# Reshaping a nanobody against an archaeal protein

The target is the UPF0147 protein Calag_0242: MSVQASTEEKLKMAINILTGIINDTAVPRNIRRAAANALTYLRDTKLSAGVKAANAISSLDEISQDPNMPFHARTRIWQVLSMLETIKD

The starting nanobody is: QLQLVETGGGLVKPGGSLRLSCVVSGFTFSIYFSAWVRQAPGKELEWVSSIRESTGKTYYEDSVKGRFTISTDNAKNTLYLQMSSLKPEDTAVYYCARIVSVYVIEPYWGQGTQVTVSS

Predicted starting complex, target first:
Amino acid sequence: MSVQASTEEKLKMAINILTGIINDTAVPRNIRRAAANALTYLRDTKLSAGVKAANAISSLDEISQDPNMPFHARTRIWQVLSMLETIKD
Amino acid sequence: QLQLVETGGGLVKPGGSLRLSCVVSGFTFSIYFSAWVRQAPGKELEWVSSIRESTGKTYYEDSVKGRFTISTDNAKNTLYLQMSSLKPEDTAVYYCARIVSVYVIEPYWGQGTQVTVSS
Repeated sequence: MSVQASTEEKLKMAINILTGIINDTAVPRNIRRAAANALTYLRDTKLSAGVKAANAISSLDEISQDPNMPFHARTRIWQVLSMLETIKD
Repeated sequence: QLQLVETGGGLVKPGGSLRLSCVVSGFTFSIYFSAWVRQAPGKELEWVSSIRESTGKTYYEDSVKGRFTISTDNAKNTLYLQMSSLKPEDTAVYYCARIVSVYVIEPYWGQGTQVTVSS
């Protein structure tokens, strides 16, 4: 059994961080929308973990260069991208 | 203990070039994501550039595209920012920020290095 965090633990952490962004009214609407789209993929029970992660990464990558992203949201997006990149099928 | 140390700042004339380095020392696990962030006097922190360490994908703020290049040297755990065609508005303290664990929410930060662009 691996001593690394399970895929499920990483998904849960990513979901928690994205939920915080979605509920933060200081974050612009387009960024909150991208976070919500990513969250939809992470919660889709029909998708494998690798596909969940790949689709969520794609949703977040579109906004990662947005100059209007508040700095606190930016570092959270960096963390989510880092977690999701470690998830493979 | 883990430390990030930036070097390579200095005074340079407009149009000049500098290369910033950020070296991690101490105990490290992995480096997942790295960024350069700057703060001009009296201004808020401004993201400059990022690199996803696993893929090598790079991201740049619009005003630095074509002038700055972010890169890494995995053998030395070193992050670089090559800055060219420097302008007075690039004057700032430059910080590196690096994600070294997927379990720690906040990035580690360096102390910053001053870049001054003036005639």

The site is mostly helical. Target Trp78 meets nanobody loops CDR1 and CDR3, while target Phe71 rests against the framework. CDR2 faces the acidic target residues Asp61 and Glu85, and the CDR3 backbone hydrogen-bonds to target Gln79.

All structures and binding changes here are computed, not measured. Each trial mutates the template, the best design so far. Residues belong to the nanobody unless marked as the target's, and numbering is sequential along each chain.

## Trial 1

Problem: Tyr32 lies against target Ser82 and Thr86, and Ser50 grazes target Trp78. What do Tyr32 to Phe and Ser50 to Leu do?

Solution: They give a predicted loss. Phe32 keeps its partners and Leu50 meets target Trp78, but Trp47 loses that ring, and Lys57 and Tyr59 lose polar bonds to target Asp61. Leucine may crowd its neighbors.

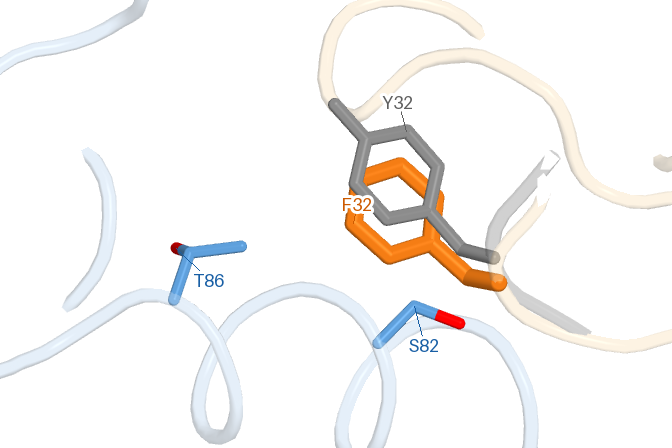
Tyr32 to Phe beside target Ser82 and Thr86, with the old side chain gray, the new orange and target residues blue. Each close-up shows one of several predicted models, with close polar atoms joined by dashes; some don't hold up in repeat predictions, and the text doesn't count them.

## Trial 2

Problem: Tyr103 hydrogen-bonds to target Ala5 and Val104 to target Gln79, while Phe29 lacks steady contact. What follows from Phe29 to Leu, Tyr103 to Pro and Val104 to Gly?

Solution: Binding is predicted to weaken. Pro103 touches target Ala5, Met13 and Met83, but both hydrogen bonds disappear as others form nearby. Proline beside glycine probably reshapes CDR3.

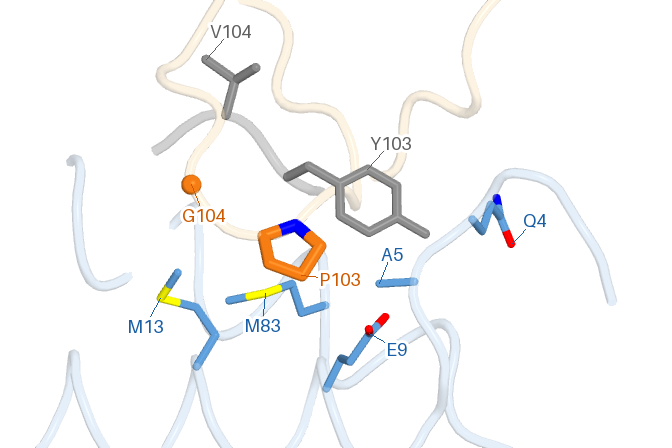
Tyr103 to Pro and Val104 to Gly near target Ala5, Met13 and Met83.

## Trial 3

Problem: Ser54 hydrogen-bonds to target Glu85. Val102 touches target Met83 and, like Val104, bonds to target Gln79. What about Ser54 to Ile, Val102 to Ile and Val104 to Gly?

Solution: A predicted gain makes this the template. Ile54 rests on target Glu85 and Thr86, Ile102 spans target Lys10 and Met83, and Gly104 keeps the backbone bond. Added nonpolar surface may help, while Thr55 takes over hydrogen bonding to target Glu85.

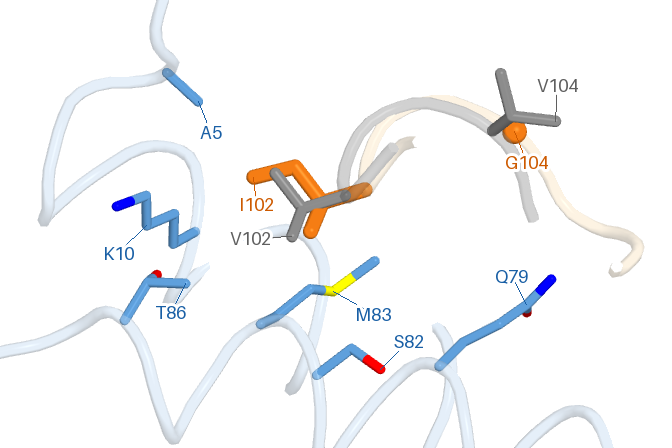
Val102 to Ile and Val104 to Gly near target Lys10, Gln79 and Met83.

## Trial 4

Problem: Tyr32 covers target Ser82 and Thr86, and Arg52 forms salt bridges with target Asp61 and Glu85. How do Tyr32 to Thr and Arg52 to Ser fare?

Solution: The predicted effect is negative. Thr32 reaches only target Ser82, and Ser52 only hydrogen-bonds to target Glu85. This acidic patch likely favors a long, positive side chain.

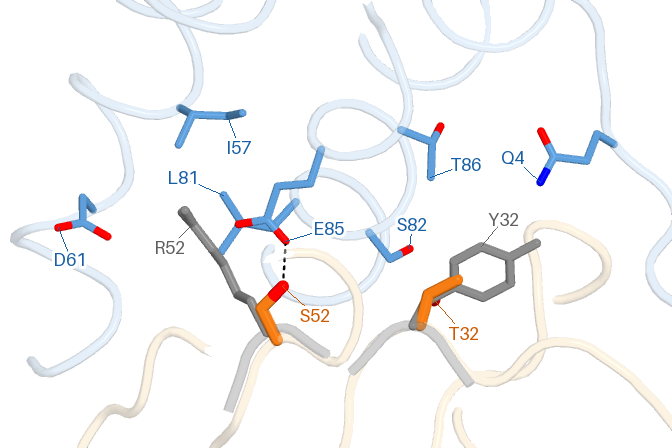
Arg52 to Ser and Tyr32 to Thr near target Asp61, Ser82 and Glu85.

## Trial 5

Problem: Ile54 touches target Glu85 and Thr86, Tyr103 bonds to target Val3 and Ala5, and Ile105's backbone bonds to target Arg76. What comes of Ile54 to Ser, Tyr103 to Phe and Ile105 to Pro?

Solution: They are predicted to destabilize the complex. Ser54 regains its bond to target Glu85, but positions 103 and 105 lose theirs. That and reduced packing may be responsible.

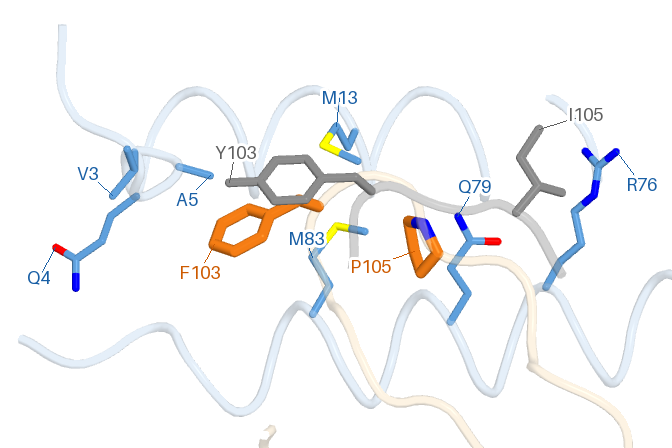
Tyr103 to Phe and Ile105 to Pro near target Ala5, Arg76 and Gln79.

## Trial 6

Problem: Ala35 touches target Trp78, Tyr59 lies across target Asp61, Ser64 and Gln65, and Gly104 bonds to target Gln79. What do Ala35 to Met, Tyr59 to Asn and Gly104 to His change?

Solution: The predicted loss is large. Met35 meets target Thr75 instead, Asn59 loses the hydrogen bond to target Asp61, and His104 finds no lasting partner. Methionine may be too bulky and asparagine too short.

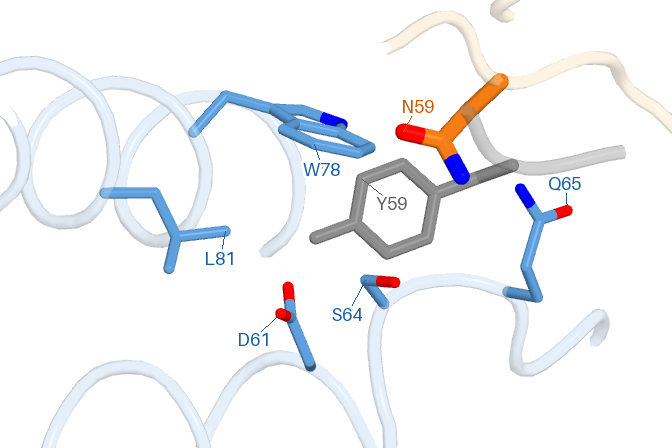
Tyr59 to Asn near target Asp61, Gln65 and Trp78.

## Trial 7

Problem: Ile54 covers target Glu85 and Thr86, Ala97 skims target Trp78, and Gly104 bonds to target Gln79. How about Ile54 to His, Ala97 to Met and Gly104 to Thr?

Solution: The trio is predicted to weaken binding. Met97 settles against target Trp78, but Pro107 leaves it, and His54 and Thr104 make only glancing contacts. The new packing apparently cannot compensate.

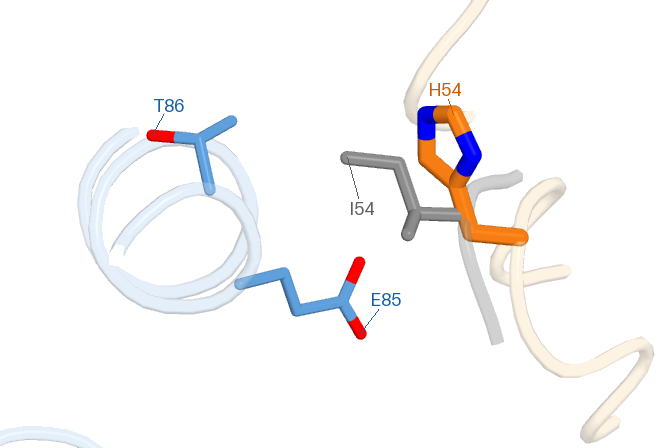
Ile54 to His beside target Glu85 and Thr86.

## Trial 8

Problem: Phe29 has no regular target partner, and Thr55 hydrogen-bonds to target Glu85. What do Phe29 to Ser and Thr55 to Ser do?

Solution: They are predicted to strengthen binding, and both enter the template. Ser55 adds a backbone hydrogen bond to target Glu85, a plausible cause, though Ser29 could act indirectly.

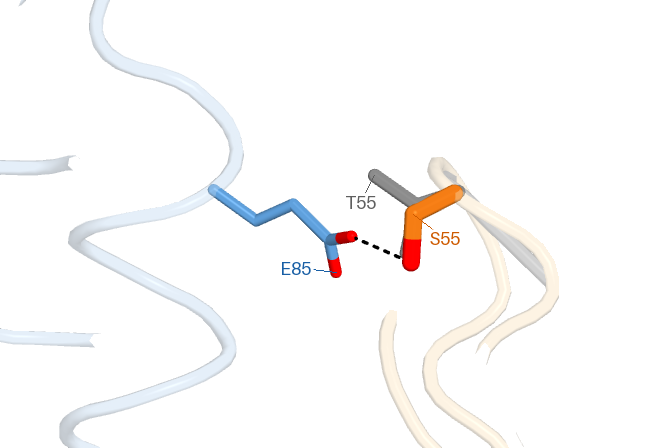
Thr55 to Ser beside target Glu85.

## Trial 9

Problem: Ile54 meets target Glu85 and Thr86, and Ile99 meets target Trp78 and Gln79, the latter also brushed by Gly104. What follows from Ile54 to Lys, Ile99 to Tyr and Gly104 to Ser?

Solution: The predicted effect is strongly negative, despite new hydrogen bonds to target Thr75 and Gln79. Lys54 misses target Thr86, and Ile102 leaves target Ser82. Tyrosine's bulk may disturb CDR3, but the contacts hardly explain so large a drop.

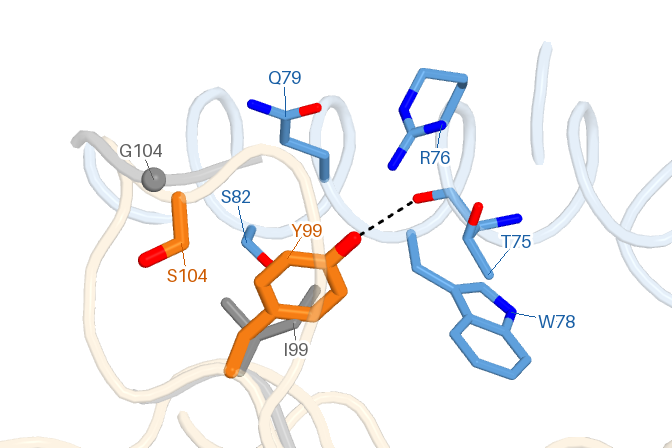
Ile99 to Tyr and Gly104 to Ser near target Thr75, Trp78 and Gln79.

## Trial 10

Problem: Ile54 and Ser55 hold target Glu85, while Ile102 touches target Lys10, Ser82 and Met83. How do Ile54 to Asn, Ser55 to Glu and Ile102 to Thr fare?

Solution: Binding is predicted to weaken sharply. Thr102 loses its hold, and Glu55 puts negative charge beside target Glu85. Lost packing and repulsion probably combine.

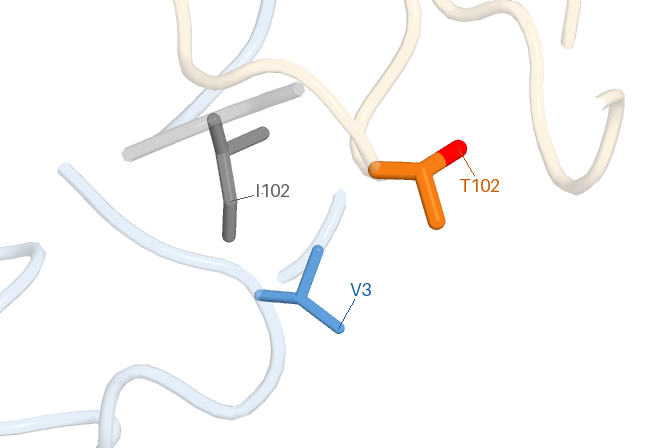
Ile102 to Thr near target Val3, with the old binder overlaid on the new pose.

## Trial 11

Problem: Arg52 and Ser55 bond to target Glu85, and Ile102 sits against target Lys10, Ser82 and Met83. What about Arg52 to Asn, Ser55 to Ala and Ile102 to His?

Solution: A large predicted loss follows. The salt bridge and hydrogen bonds vanish, and His102 merely grazes target Ser2. Two anchoring points seem to loosen together.

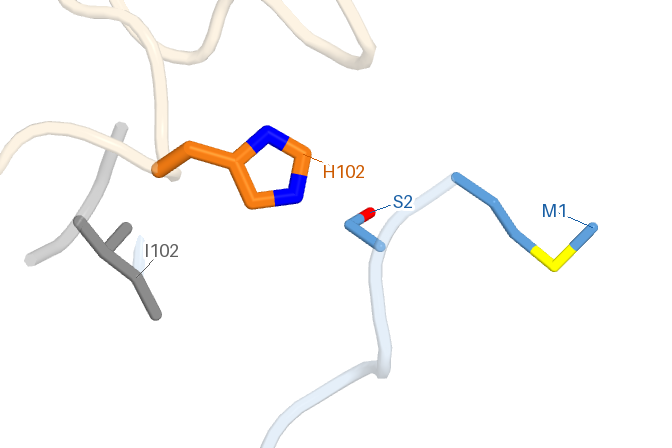
Ile102 to His near target Met1 and Ser2, with the old binder overlaid on the new pose.

## Trial 12

Problem: Glu53 skims target Glu85, Ser101 lacks steady contact, and Pro107 rests on target Trp78. What comes of Glu53 to Asn, Ser101 to Thr and Pro107 to Glu?

Solution: They are predicted to destabilize the complex greatly. Glu107 scarcely reaches target Trp78, and Ile102 loses its packing. Proline's rigid, nonpolar ring may both suit tryptophan and brace CDR3.

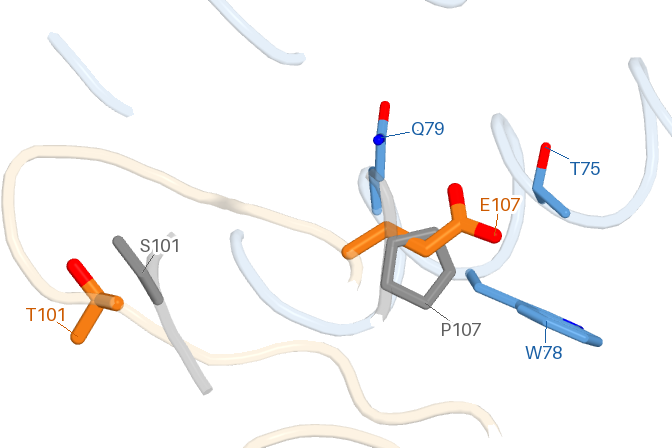
Pro107 to Glu and Ser101 to Thr near target Thr75, Trp78 and Gln79.

## Trial 13

Problem: Phe33 touches target Trp78, Tyr103 bonds to target Ala5, and Gly104 brushes target Gln79. What do Phe33 to Ala, Tyr103 to Phe and Gly104 to Val do?

Solution: Predicted binding is essentially unchanged, and the template stays. Ala33 still meets target Trp78, joined by Ser50, and Phe103 lies along target Val3 to Ala5. New packing may offset lost hydrogen bonds.

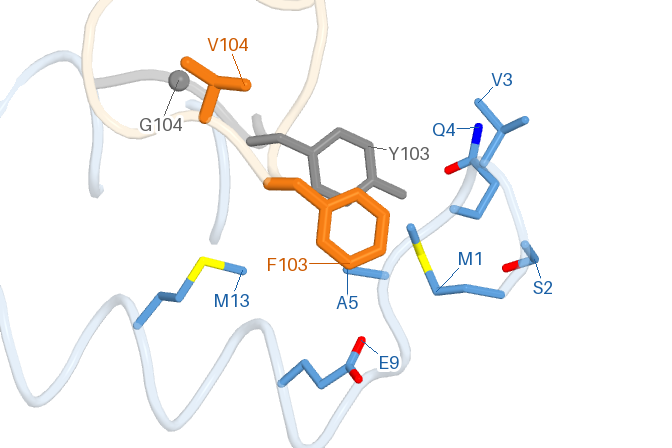
Tyr103 to Phe and Gly104 to Val near target Val3, Gln4 and Ala5.

## Trial 14

Problem: Ile99 and Pro107 both lean on target Trp78. How do Ile99 to Val and Pro107 to Thr fare?

Solution: The predicted effect is negative. Thr107 keeps that contact, but Val99 hardly reaches, the nanobody shifts, and Ile102 leaves target Lys10 and Ser82. The original pair likely positions the loop.

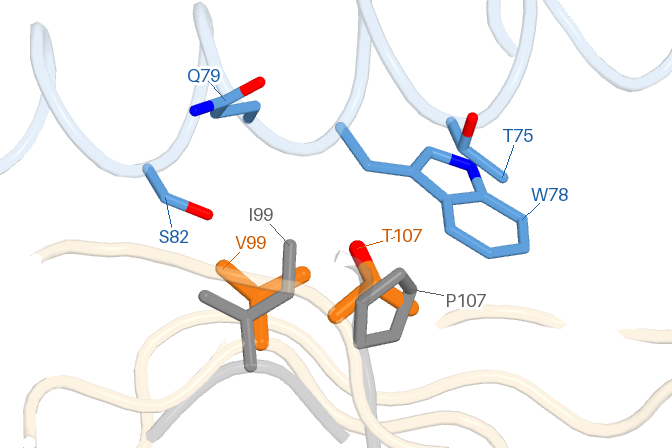
Ile99 to Val and Pro107 to Thr near target Trp78 and Gln79.

## Trial 15

Problem: Ser30 and Ser101 have no consistent target partners, and Tyr103 bonds to target Ala5. What follows from Ser30 to Asn, Ser101 to Asp and Tyr103 to Phe?

Solution: They are predicted to stabilize the complex, and all are kept. Asp101 makes a backbone bond to target Gln79, and Phe103 moves onto target Glu9, Lys10 and Met13. Phe103 stays by target Ala5 in trials 5 and 13, so any benefit probably depends on accompanying mutations.

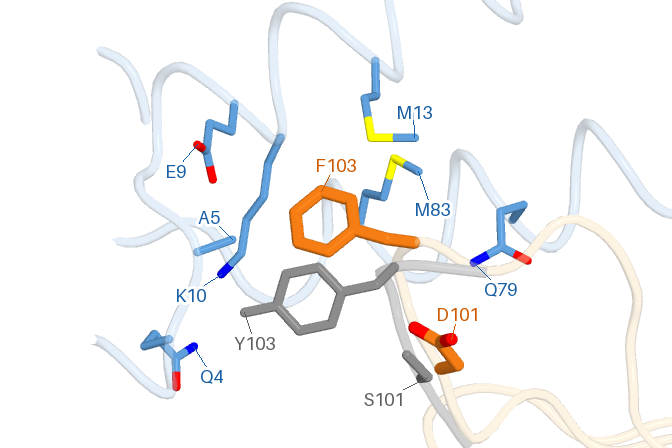
Tyr103 to Phe and Ser101 to Asp near target Glu9, Lys10, Met13 and Gln79.

## Trial 16

Problem: Glu53 grazes target Glu85, Ser55 bonds to it, and Gly104 skims target Gln79. What about Glu53 to Gly, Ser55 to Thr and Gly104 to Val?

Solution: The result is a predicted loss. Thr55 keeps the bonds and Val104 gains one to target Gln79, but Asp101 loses its own, and Phe103 leaves target Glu9. CDR3 may sit less favorably.

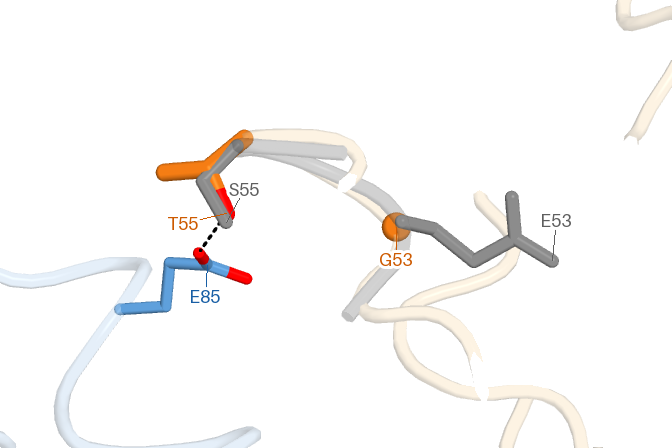
Ser55 to Thr and Glu53 to Gly beside target Glu85.

## What this target wants

The best design, from trial 15, is predicted to bind far better than the start: QLQLVETGGGLVKPGGSLRLSCVVSGFTSNIYFSAWVRQAPGKELEWVSSIREISGKTYYEDSVKGRFTISTDNAKNTLYLQMSSLKPEDTAVYYCARIVDIFGIEPYWGQGTQVTVSS

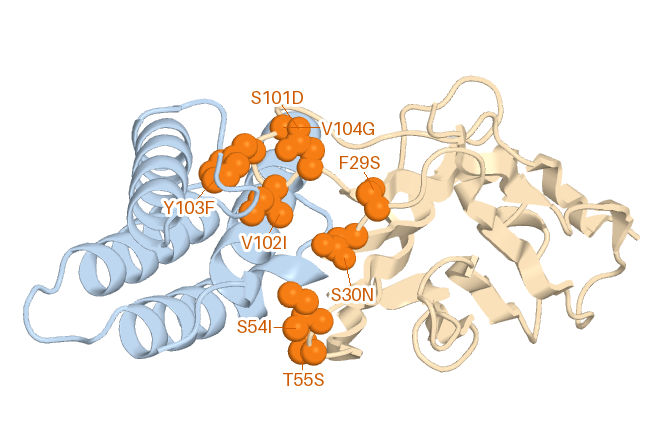
The final complex, with the target pale blue, the binder pale orange and changed side chains as orange spheres.

The predictions favor nonpolar cover for the target's aromatic rings: Trp47, Ile99 and Pro107 around target Trp78, and Val37, Leu45 and Trp109 against target Phe71, though no trial varies the framework. At target Asp61 and Glu85, they favor positive Arg52, hydrogen bonds from Ser55 and Tyr59, and aliphatic Ile54. In CDR3, they favor hydrophobic Ile102 and Phe103 near target Lys10, with backbone bonds to target Gln79.

Every trial combines mutations, so individual roles remain inferences. Still, the predictions argue against shortening Arg52 or Tyr59, resizing Ile99, replacing Pro107, making positions 54 or 102 polar, or placing an acid at position 55 beside target Glu85.